The target is a bacterial nitrogen regulatory protein of the P-II family.

Target sequence: MTLPKHPRTLLVIIAEAALEKSLARDVRRLGAHGYTVYDVRGAGHSGIREGSWEADRSIEMKVICEAEVADRIAAHVLAEYGANFGLSLFFAAVDVLRPGKY

Starting nanobody, numbered sequentially along the chain rather than by an antibody scheme: QVQLVESGGGLVQAGGSLRLSCAASGNLYDINIYGWYRQTPGSQRELVATIKIYRRTGAGNTNYVDSVKGRFTISGDNAKNTVYLQMSSLKPEDTAVYYCNLKDFDKDDGGIYDYWGQGTQVTVSS

Predicted starting complex, target first:
Amino acid sequence: MTLPKHPRTLLVIIAEAALEKSLARDVRRLGAHGYTVYDVRGAGHSGIREGSWEADRSIEMKVICEAEVADRIAAHVLAEYGANFGLSLFFAAVDVLRPGKY
Amino acid sequence: QVQLVESGGGLVQAGGSLRLSCAASGNLYDINIYGWYRQTPGSQRELVATIKIYRRTGAGNTNYVDSVKGRFTISGDNAKNTVYLQMSSLKPEDTAVYYCNLKDFDKDDGGIYDYWGQGTQVTVSS
Repeated sequence: MTLPKHPRTLLVIIAEAALEKSLARDVRRLGAHGYTVYDVRGAGHSGIREGSWEADRSIEMKVICEAEVADRIAAHVLAEYGANFGLSLFFAAVDVLRPGKY
Repeated sequence: QVQLVESGGGLVQAGGSLRLSCAASGNLYDINIYGWYRQTPGSQRELVATIKIYRRTGAGNTNYVDSVKGRFTISGDNAKNTVYLQMSSLKPEDTAVYYCNLKDFDKDDGGIYDYWGQGTQVTVSS
């Protein structure tokens, strides 16, 4: 059985937990239909490089959306928070089964 | 509303020391990022050092520009909402007006509120 797959972008944001409410607001405002958040614990390498990352409570936020939306979110998040907060972002190509939800 | 008051500037001979203070008055939110900047006439303000304080835990991360590493130390007293810049081994090129900056982050509304002090003169004579 071959499932009907539709390509989308997965944006992963690893950040200080203090950013959770603002990130959730930002991703929705910038065009995401939804997101998932996990509380995480990790070593001091999970944030922005050059020692700006604090080993306090962290979250991982996943956003599946169109590539253009993912880029817009990532650019905004880096510009708004990147200088002052622990933050790491990366992208992955994914397939979804229900494209209208992403 | 937050106000910043700097103190501790003055005249000192090369090789000497000064300690600058920056006291924040008013209610602070969740994460306080203090910076010391300096400026000479005709130039942009340049960052010198930062300390990022998490008010819940009192933890603070520091960062320095290369030209002051090993000579300057930024520290904070979270109970007094005050940060310090201990300046040692001062050089004539450290002469500038030193400004305190605070970026106060509200985790609930996502706002970063930016405040500046009026500056304090540091003069290092050769």

All structures and binding outcomes here come from computation, and none has been measured.

Round 1 gives the binder Ile31Val + Thr57Glu, and it is predicted to outperform the starting design. In CDR1, the smaller valine keeps isoleucine's contact with the target's Phe85. The bigger change is in CDR2, where Thr57 had no steady partner. Glu57 lies against the target's Trp53, Glu54 and Ala55 and hydrogen bonds to the backbone of the latter two, while the binder's Tyr54 picks up the target's Ala18. This new foothold is the likelier source of the gain, though the mutations are not tested apart. Both carry forward as the running best.

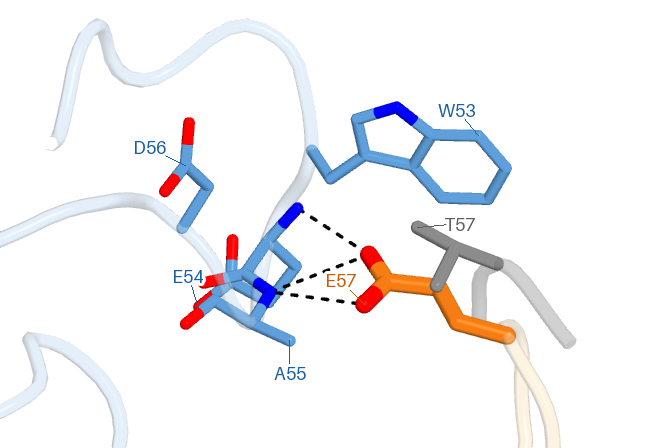
Thr57Glu beside the target's Trp53, Glu54, Ala55 and Asp56, with the old side chain in gray, the new one in orange and target residues in blue. Only one of the repeated predictions is pictured each time, with dashes for its possible hydrogen bonds; the text counts only contacts that most of the models share.

If the running best takes Tyr54Phe + Glu57Tyr in round 2, it is expected to bind less strongly. The binder's Tyr54 hydrogen bonds to Glu16, on a target strand, and touches the target's Ala18, Glu54 and Ala55. Phenylalanine lacks the hydroxyl and keeps only Ala55. Tyr57 still meets the target's Glu54 but gives up glutamate's backbone hydrogen bonds. CDR2 thus loses polar anchors at both positions, and either loss could matter.

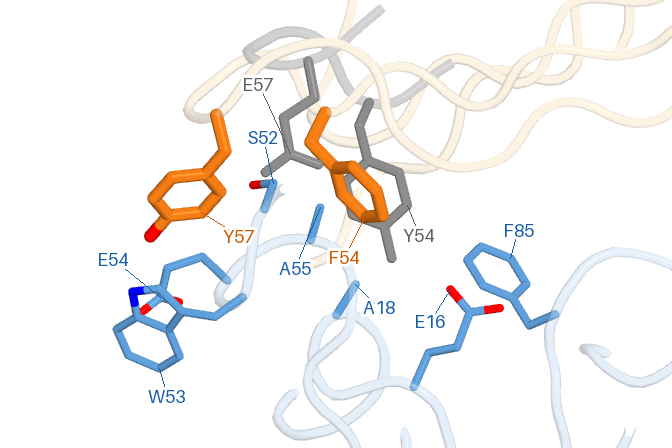
Tyr54Phe + Glu57Tyr, with target residues including Glu16, Ala18, Trp53, Glu54 and Ala55.

After Asp108His + Gly110Ser in round 3, the binder shows a predicted loss in affinity. Locally, these CDR3 changes look reasonable. Asp108 only grazed the target's Lys21, whereas histidine hydrogen bonds to it and, through its backbone, to Arg25. Ser110 bonds to the target's Ser22 and Arg25, as glycine's backbone did. The cost may lie in CDR2, where the binder's Thr50, Lys52 and Tyr54 each lose a contact and its Glu57 comes close to the like charge of the target's Glu54.

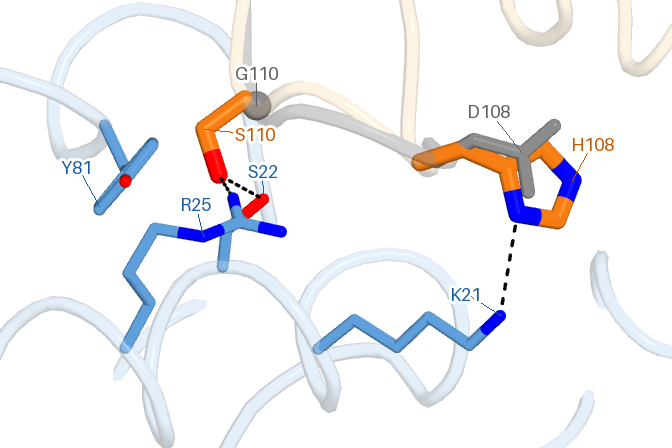
Asp108His + Gly110Ser near the target's Lys21, Ser22, Arg25 and Tyr81, with the old binder laid onto the new pose.

Round 4 brings Thr50Ala + Glu57Tyr, which is predicted to underperform the running best. Alanine cannot make the hydrogen bond that Thr50, in CDR2, made to the target's Asn84. Tyrosine at binder position 57 loses the hold on the target's Trp53 to Ala55 stretch and only brushes the target's Arg57. The pose shifts and the binder's Tyr54 sheds contacts, suggesting that one or both of the old side chains help seat CDR2.

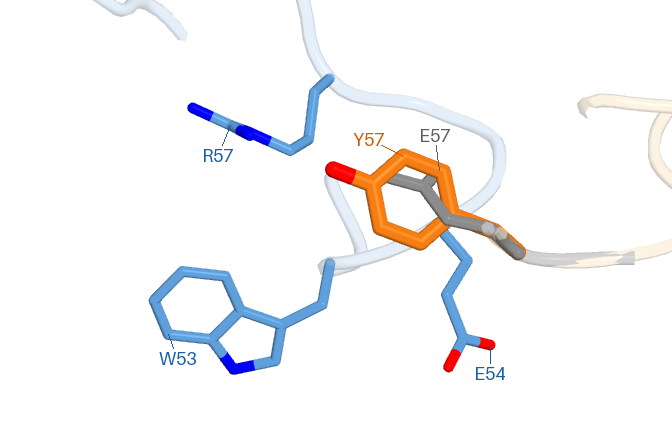
Glu57Tyr and the target's Trp53, Glu54 and Arg57, with the old binder laid onto the new pose.

With Arg56Ser alone in round 5, the binder is expected to bind more strongly. This CDR2 arginine had no steady contact, and serine makes only a glancing one with the target's Glu54, so the contacts do not explain the gain. A long, flexible side chain may simply have been a burden here. Ser56 joins the running best.

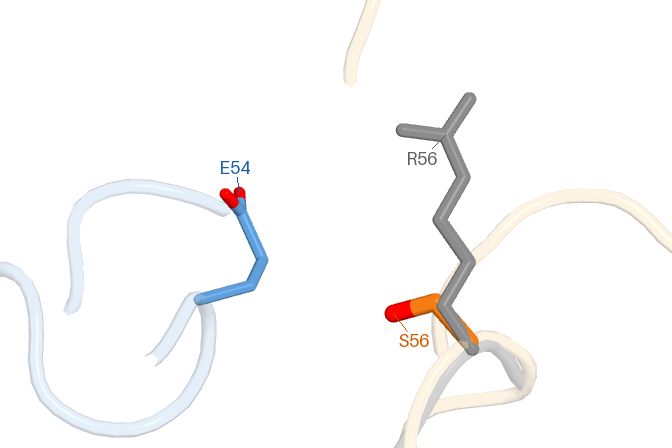
Arg56Ser next to the target's Glu54.

Round 6 tries Ile112Tyr, and predicted affinity falls. In CDR3, Ile112 rests against the target's Tyr81. Tyrosine keeps that contact, extends to the target's Glu80 and Phe85, and hydrogen bonds to the Glu80 backbone. Meanwhile, the binder's Lys52 loses touch with Phe85. The larger ring may crowd its surroundings, but the contacts give no clear reason, and a richer local network does not guarantee a better design.

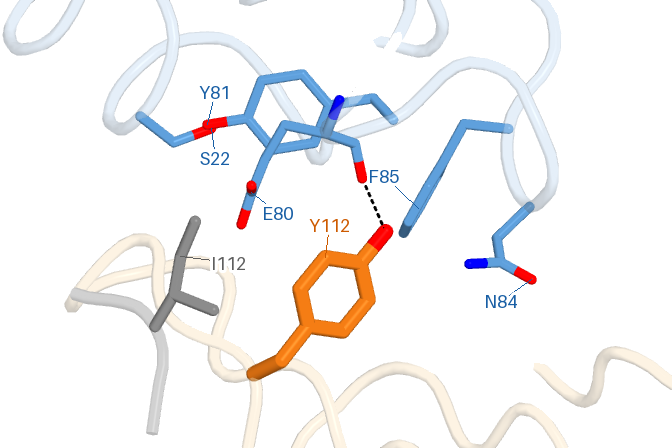
Ile112Tyr among the target's Ser22, Glu80, Tyr81, Asn84 and Phe85.

In round 7 the binder carries Ser56Lys + Gly110Lys, and is predicted to fall far behind the running best. Neither lysine finds a steady partner. The backbone hydrogen bond from Gly110 to the target's Ser22 disappears, the pose shifts, and the binder's Tyr54 comes away from the target's Ala18 and Glu54. A long, positive side chain probably fits poorly at 110, which faces a helix bearing the target's Lys21 and Arg25, though Lys56 may share the blame.

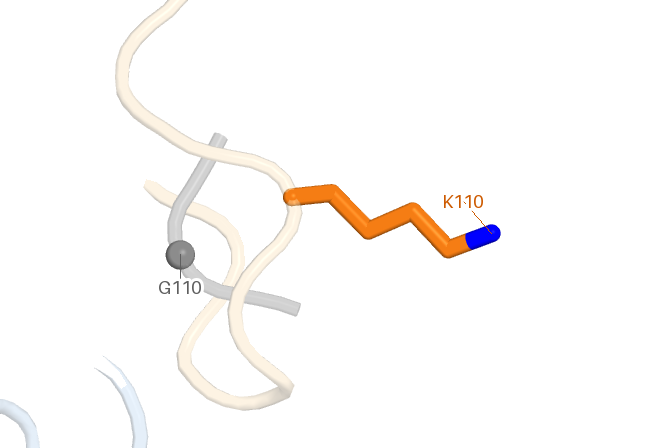
Gly110Lys with the old binder laid onto the new pose, and no target residue close enough to be drawn.

If Lys52Arg + Lys107Ser go in for round 8, binding is expected to be much weaker. In CDR2, Lys52 forms a salt bridge with the target's Glu16, hydrogen bonds to the Asn84 backbone and touches Phe85. In CDR3, Lys107 lies against the target's Ala18. The variant cannot be placed on the target with confidence, so there are no new contacts to read. Arginine keeps the charge, but its broad tip may not fit, and serine may be too short.

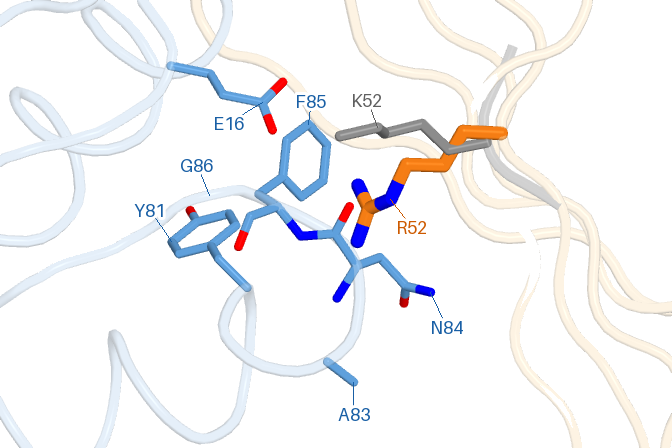
Lys52Arg laid onto the earlier design's pose, near target residues including Glu16, Asn84, Phe85 and Gly86.

After Val31Tyr + Asp109Ser in round 9, the binder shows a large predicted loss in affinity. Ser109 preserves aspartate's backbone hydrogen bond to the target's Arg25, though not its charge. Where Val31 touched only the target's Phe85, tyrosine also reaches Ala18 and hydrogen bonds to Glu16. The binder's Tyr54 loses those very partners, so the new ring may be displacing a useful neighbor.

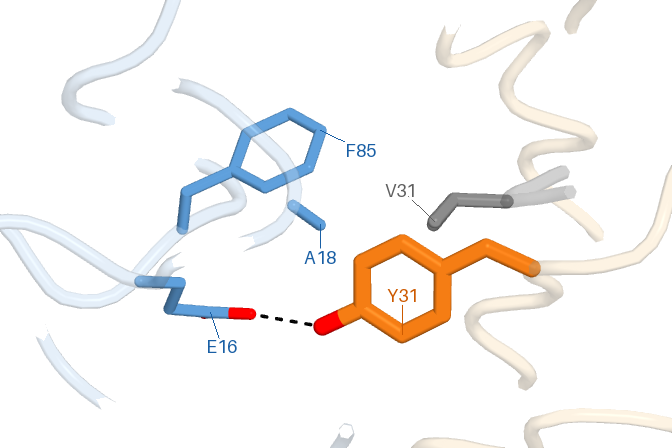
Val31Tyr with the target's Glu16, Ala18 and Phe85.

Round 10 introduces Phe105Leu + Gly111Asp, both in CDR3, and this binder is predicted to outperform the running best. Phe105 sat against the target's Leu19, Tyr81 and Phe85; the smaller leucine keeps Phe85 and meets Ala18. Gly111 hardly reached the target's Arg25, but aspartate forms a salt bridge with it. An acid suits this positive helix face and plausibly drives the gain, although leucine could contribute too. Both mutations are kept, even though the binder's Val31 and Lys52 lose contact with Phe85.

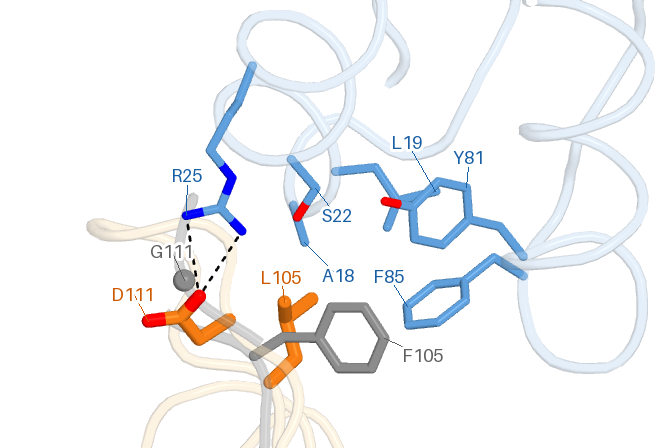
Phe105Leu + Gly111Asp with the target's Ala18, Leu19, Ser22, Arg25, Tyr81 and Phe85.

Given Tyr54Asp + Asp109Thr in round 11, the binder is expected to bind far less strongly. Aspartate at binder position 54 keeps none of tyrosine's contacts, which makes sense for a short acid between the target's Glu16 and Glu54. The binder's Glu57 also lets go of the target's Ala55. In CDR3, Thr109 loses the backbone hydrogen bond to the target's Arg25 and only skims that residue and Lys21, so both loops give something up.

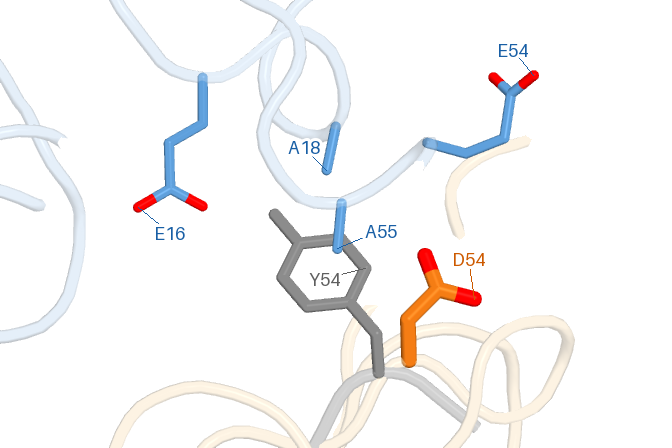
Tyr54Asp facing the target's Glu16, Ala18, Glu54 and Ala55.

Round 12 makes Ile33Thr + Lys52Ile, and predicted affinity drops sharply. In CDR1, Ile33 touched the target's Asn84 and Phe85; threonine stays with Asn84 and bonds to its backbone, but loses Phe85. Isoleucine at binder position 52 can make neither lysine's salt bridge to the target's Glu16 nor its hydrogen bond to Asn84, and the binder's Tyr54 and Glu57 lose contacts too. Removing that charge pair is the likelier cause.

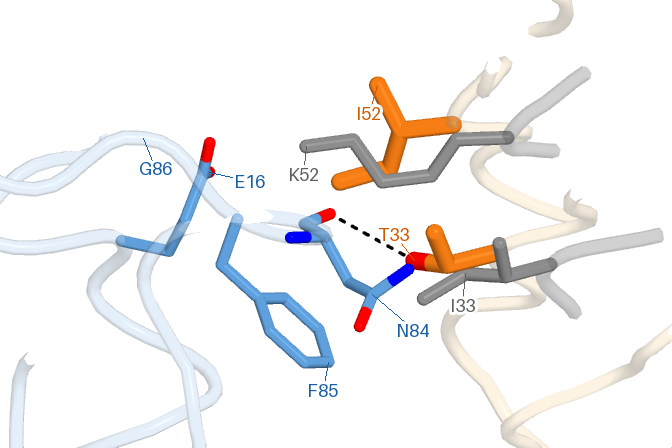
Lys52Ile + Ile33Thr beside the target's Glu16, Asn84, Phe85 and Gly86.

The round 13 binder, with Tyr54Phe + Glu57Gly, is predicted to underperform the running best. Phe54 again loses the hydrogen bond to the target's Glu16 and retains only Ala55. Gly57, with no side chain, makes no steady contact. The result echoes round 2, but with both positions changed once more, the hydroxyl's own worth stays unresolved.

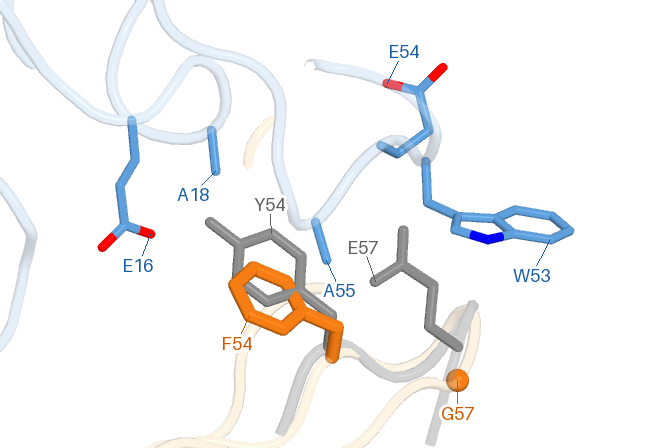
Tyr54Phe + Glu57Gly with the target's Glu16, Ala18, Trp53, Glu54 and Ala55.

If Glu57Gln is the only change, as in round 14, the binder is expected to bind about as strongly as before. Glutamine has glutamate's reach without its charge. It still lies against the target's Trp53 and Glu54 and bonds to the Ala55 backbone, though the bond to the Glu54 backbone goes. Length and hydrogen bonding therefore seem to matter more here than charge. The running best keeps Glu57.

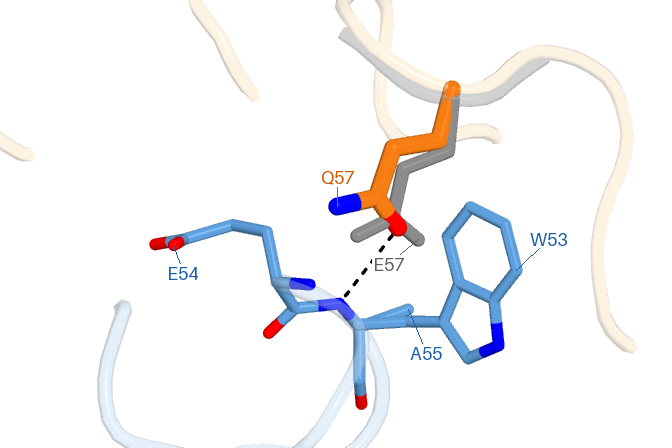
Glu57Gln against the target's Trp53, Glu54 and Ala55.

After Lys107Gly in round 15, the binder shows a large predicted loss in affinity. Lys107's only steady contact is with the target's Ala18, and glycine leaves just a faint touch on Ala18 and Lys21. Lysine's long hydrocarbon stem may cover the alanine, and glycine may also make CDR3 floppier. This single change shows that a modest-looking position can matter greatly, and suggests that Lys107Ser contributed in round 8.

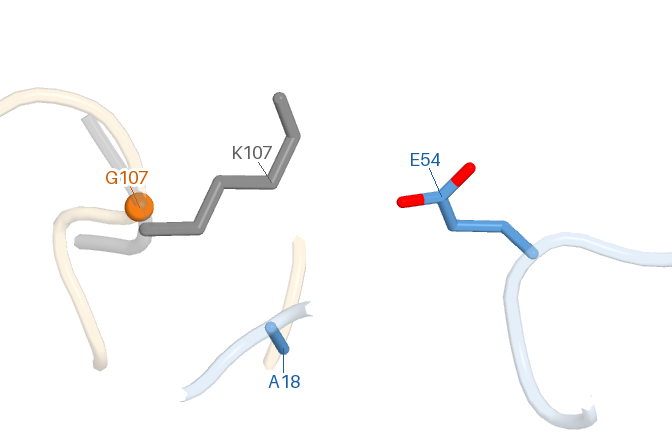
Lys107Gly near the target's Ala18 and Glu54.

Round 16 has the binder carrying Tyr54Lys + Glu57Arg, and it is predicted to trail the running best. The charges do find partners: Lys54 forms salt bridges with the target's Glu16 and Asp56 and bonds to the Ala55 backbone, while Arg57 pairs with Asp56 and touches Trp53. But tyrosine's contacts with the target's Ala18 and Glu54 are gone, as are glutamate's backbone hydrogen bonds. Salt bridges from flexible side chains apparently do not repay that loss of close fit.

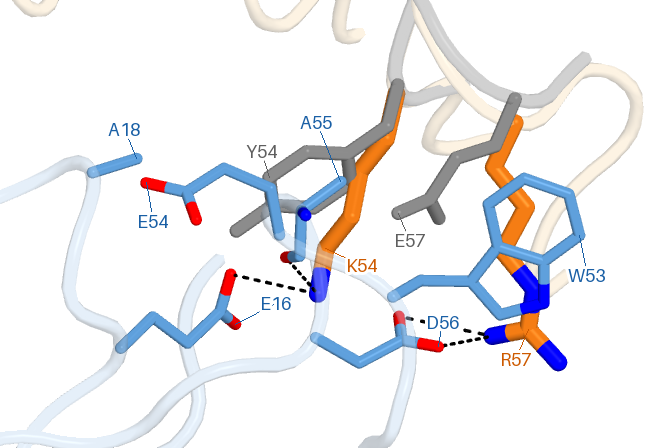
Tyr54Lys + Glu57Arg with the target's Glu16, Ala18, Trp53, Glu54, Ala55 and Asp56.

With Tyr54Ile + Ile112Val in round 17, the binder is expected to bind much less strongly. Ile54 cannot hydrogen bond to the target's Glu16 and touches only Ala55. The shorter Val112 leaves the target's Tyr81 and just grazes Ser22. The binder's Lys52 and Gly110 also lose hydrogen bonds, to the target's Asn84 and Arg25 respectively, so the two smaller side chains seem to loosen CDR2 and CDR3 together.

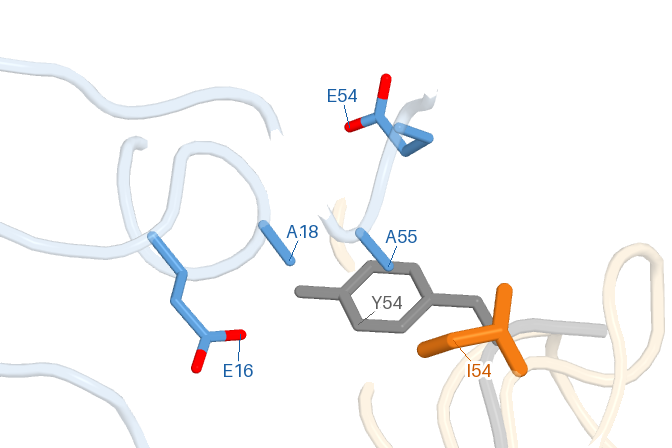
Tyr54Ile with the target's Glu16, Ala18, Glu54 and Ala55.

The best design overall is the one from round 10, carrying Ile31Val + Arg56Ser + Thr57Glu + Phe105Leu + Gly111Asp. It is predicted to bind far better than the starting nanobody, with moderate confidence in the modelled interface.

Final sequence: QVQLVESGGGLVQAGGSLRLSCAASGNLYDVNIYGWYRQTPGSQRELVATIKIYRSEGAGNTNYVDSVKGRFTISGDNAKNTVYLQMSSLKPEDTAVYYCNLKDLDKDDGDIYDYWGQGTQVTVSS

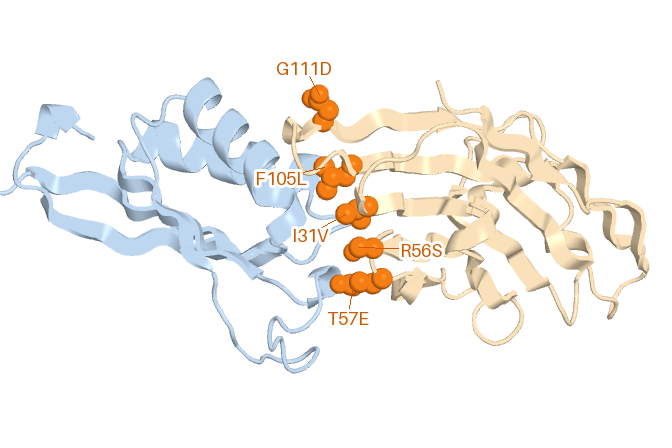
The final complex, with the target in pale blue, the binder in pale orange and the side chains that differ from the start as orange spheres.

So what does this target want? In CDR2, the predictions favor Lys52 and Tyr54 sharing the target's Glu16, with the lysine also bonding to the Asn84 backbone and the tyrosine's ring covering Ala18 and Ala55. Both were only ever replaced alongside other mutations, but every such variant fared worse. Binder position 57 suits glutamate or glutamine, long and polar enough to engage the backbone beside the target's Trp53, and position 56 does better with serine than arginine.

In CDR3, the predictions favor an aspartate at 111 to pair with the target's Arg25, while Asp109 and Gly110 offer backbone hydrogen bonds to the same helix. Lys107 should stay against the target's Ala18. The best design meets the target's Phe85 and Tyr81 with medium-sized aliphatic side chains, Ile33 and Leu105 for the former and Ile112 for the latter.

The predictions argue against glycine at binder position 107 and tyrosine at 112. Less directly, they discourage a large ring at 31 or 57, an acid at 54 and a long positive side chain at 110. Above all, they warn against new contacts that come at the expense of the existing fit around the target's Glu16 and Ala18.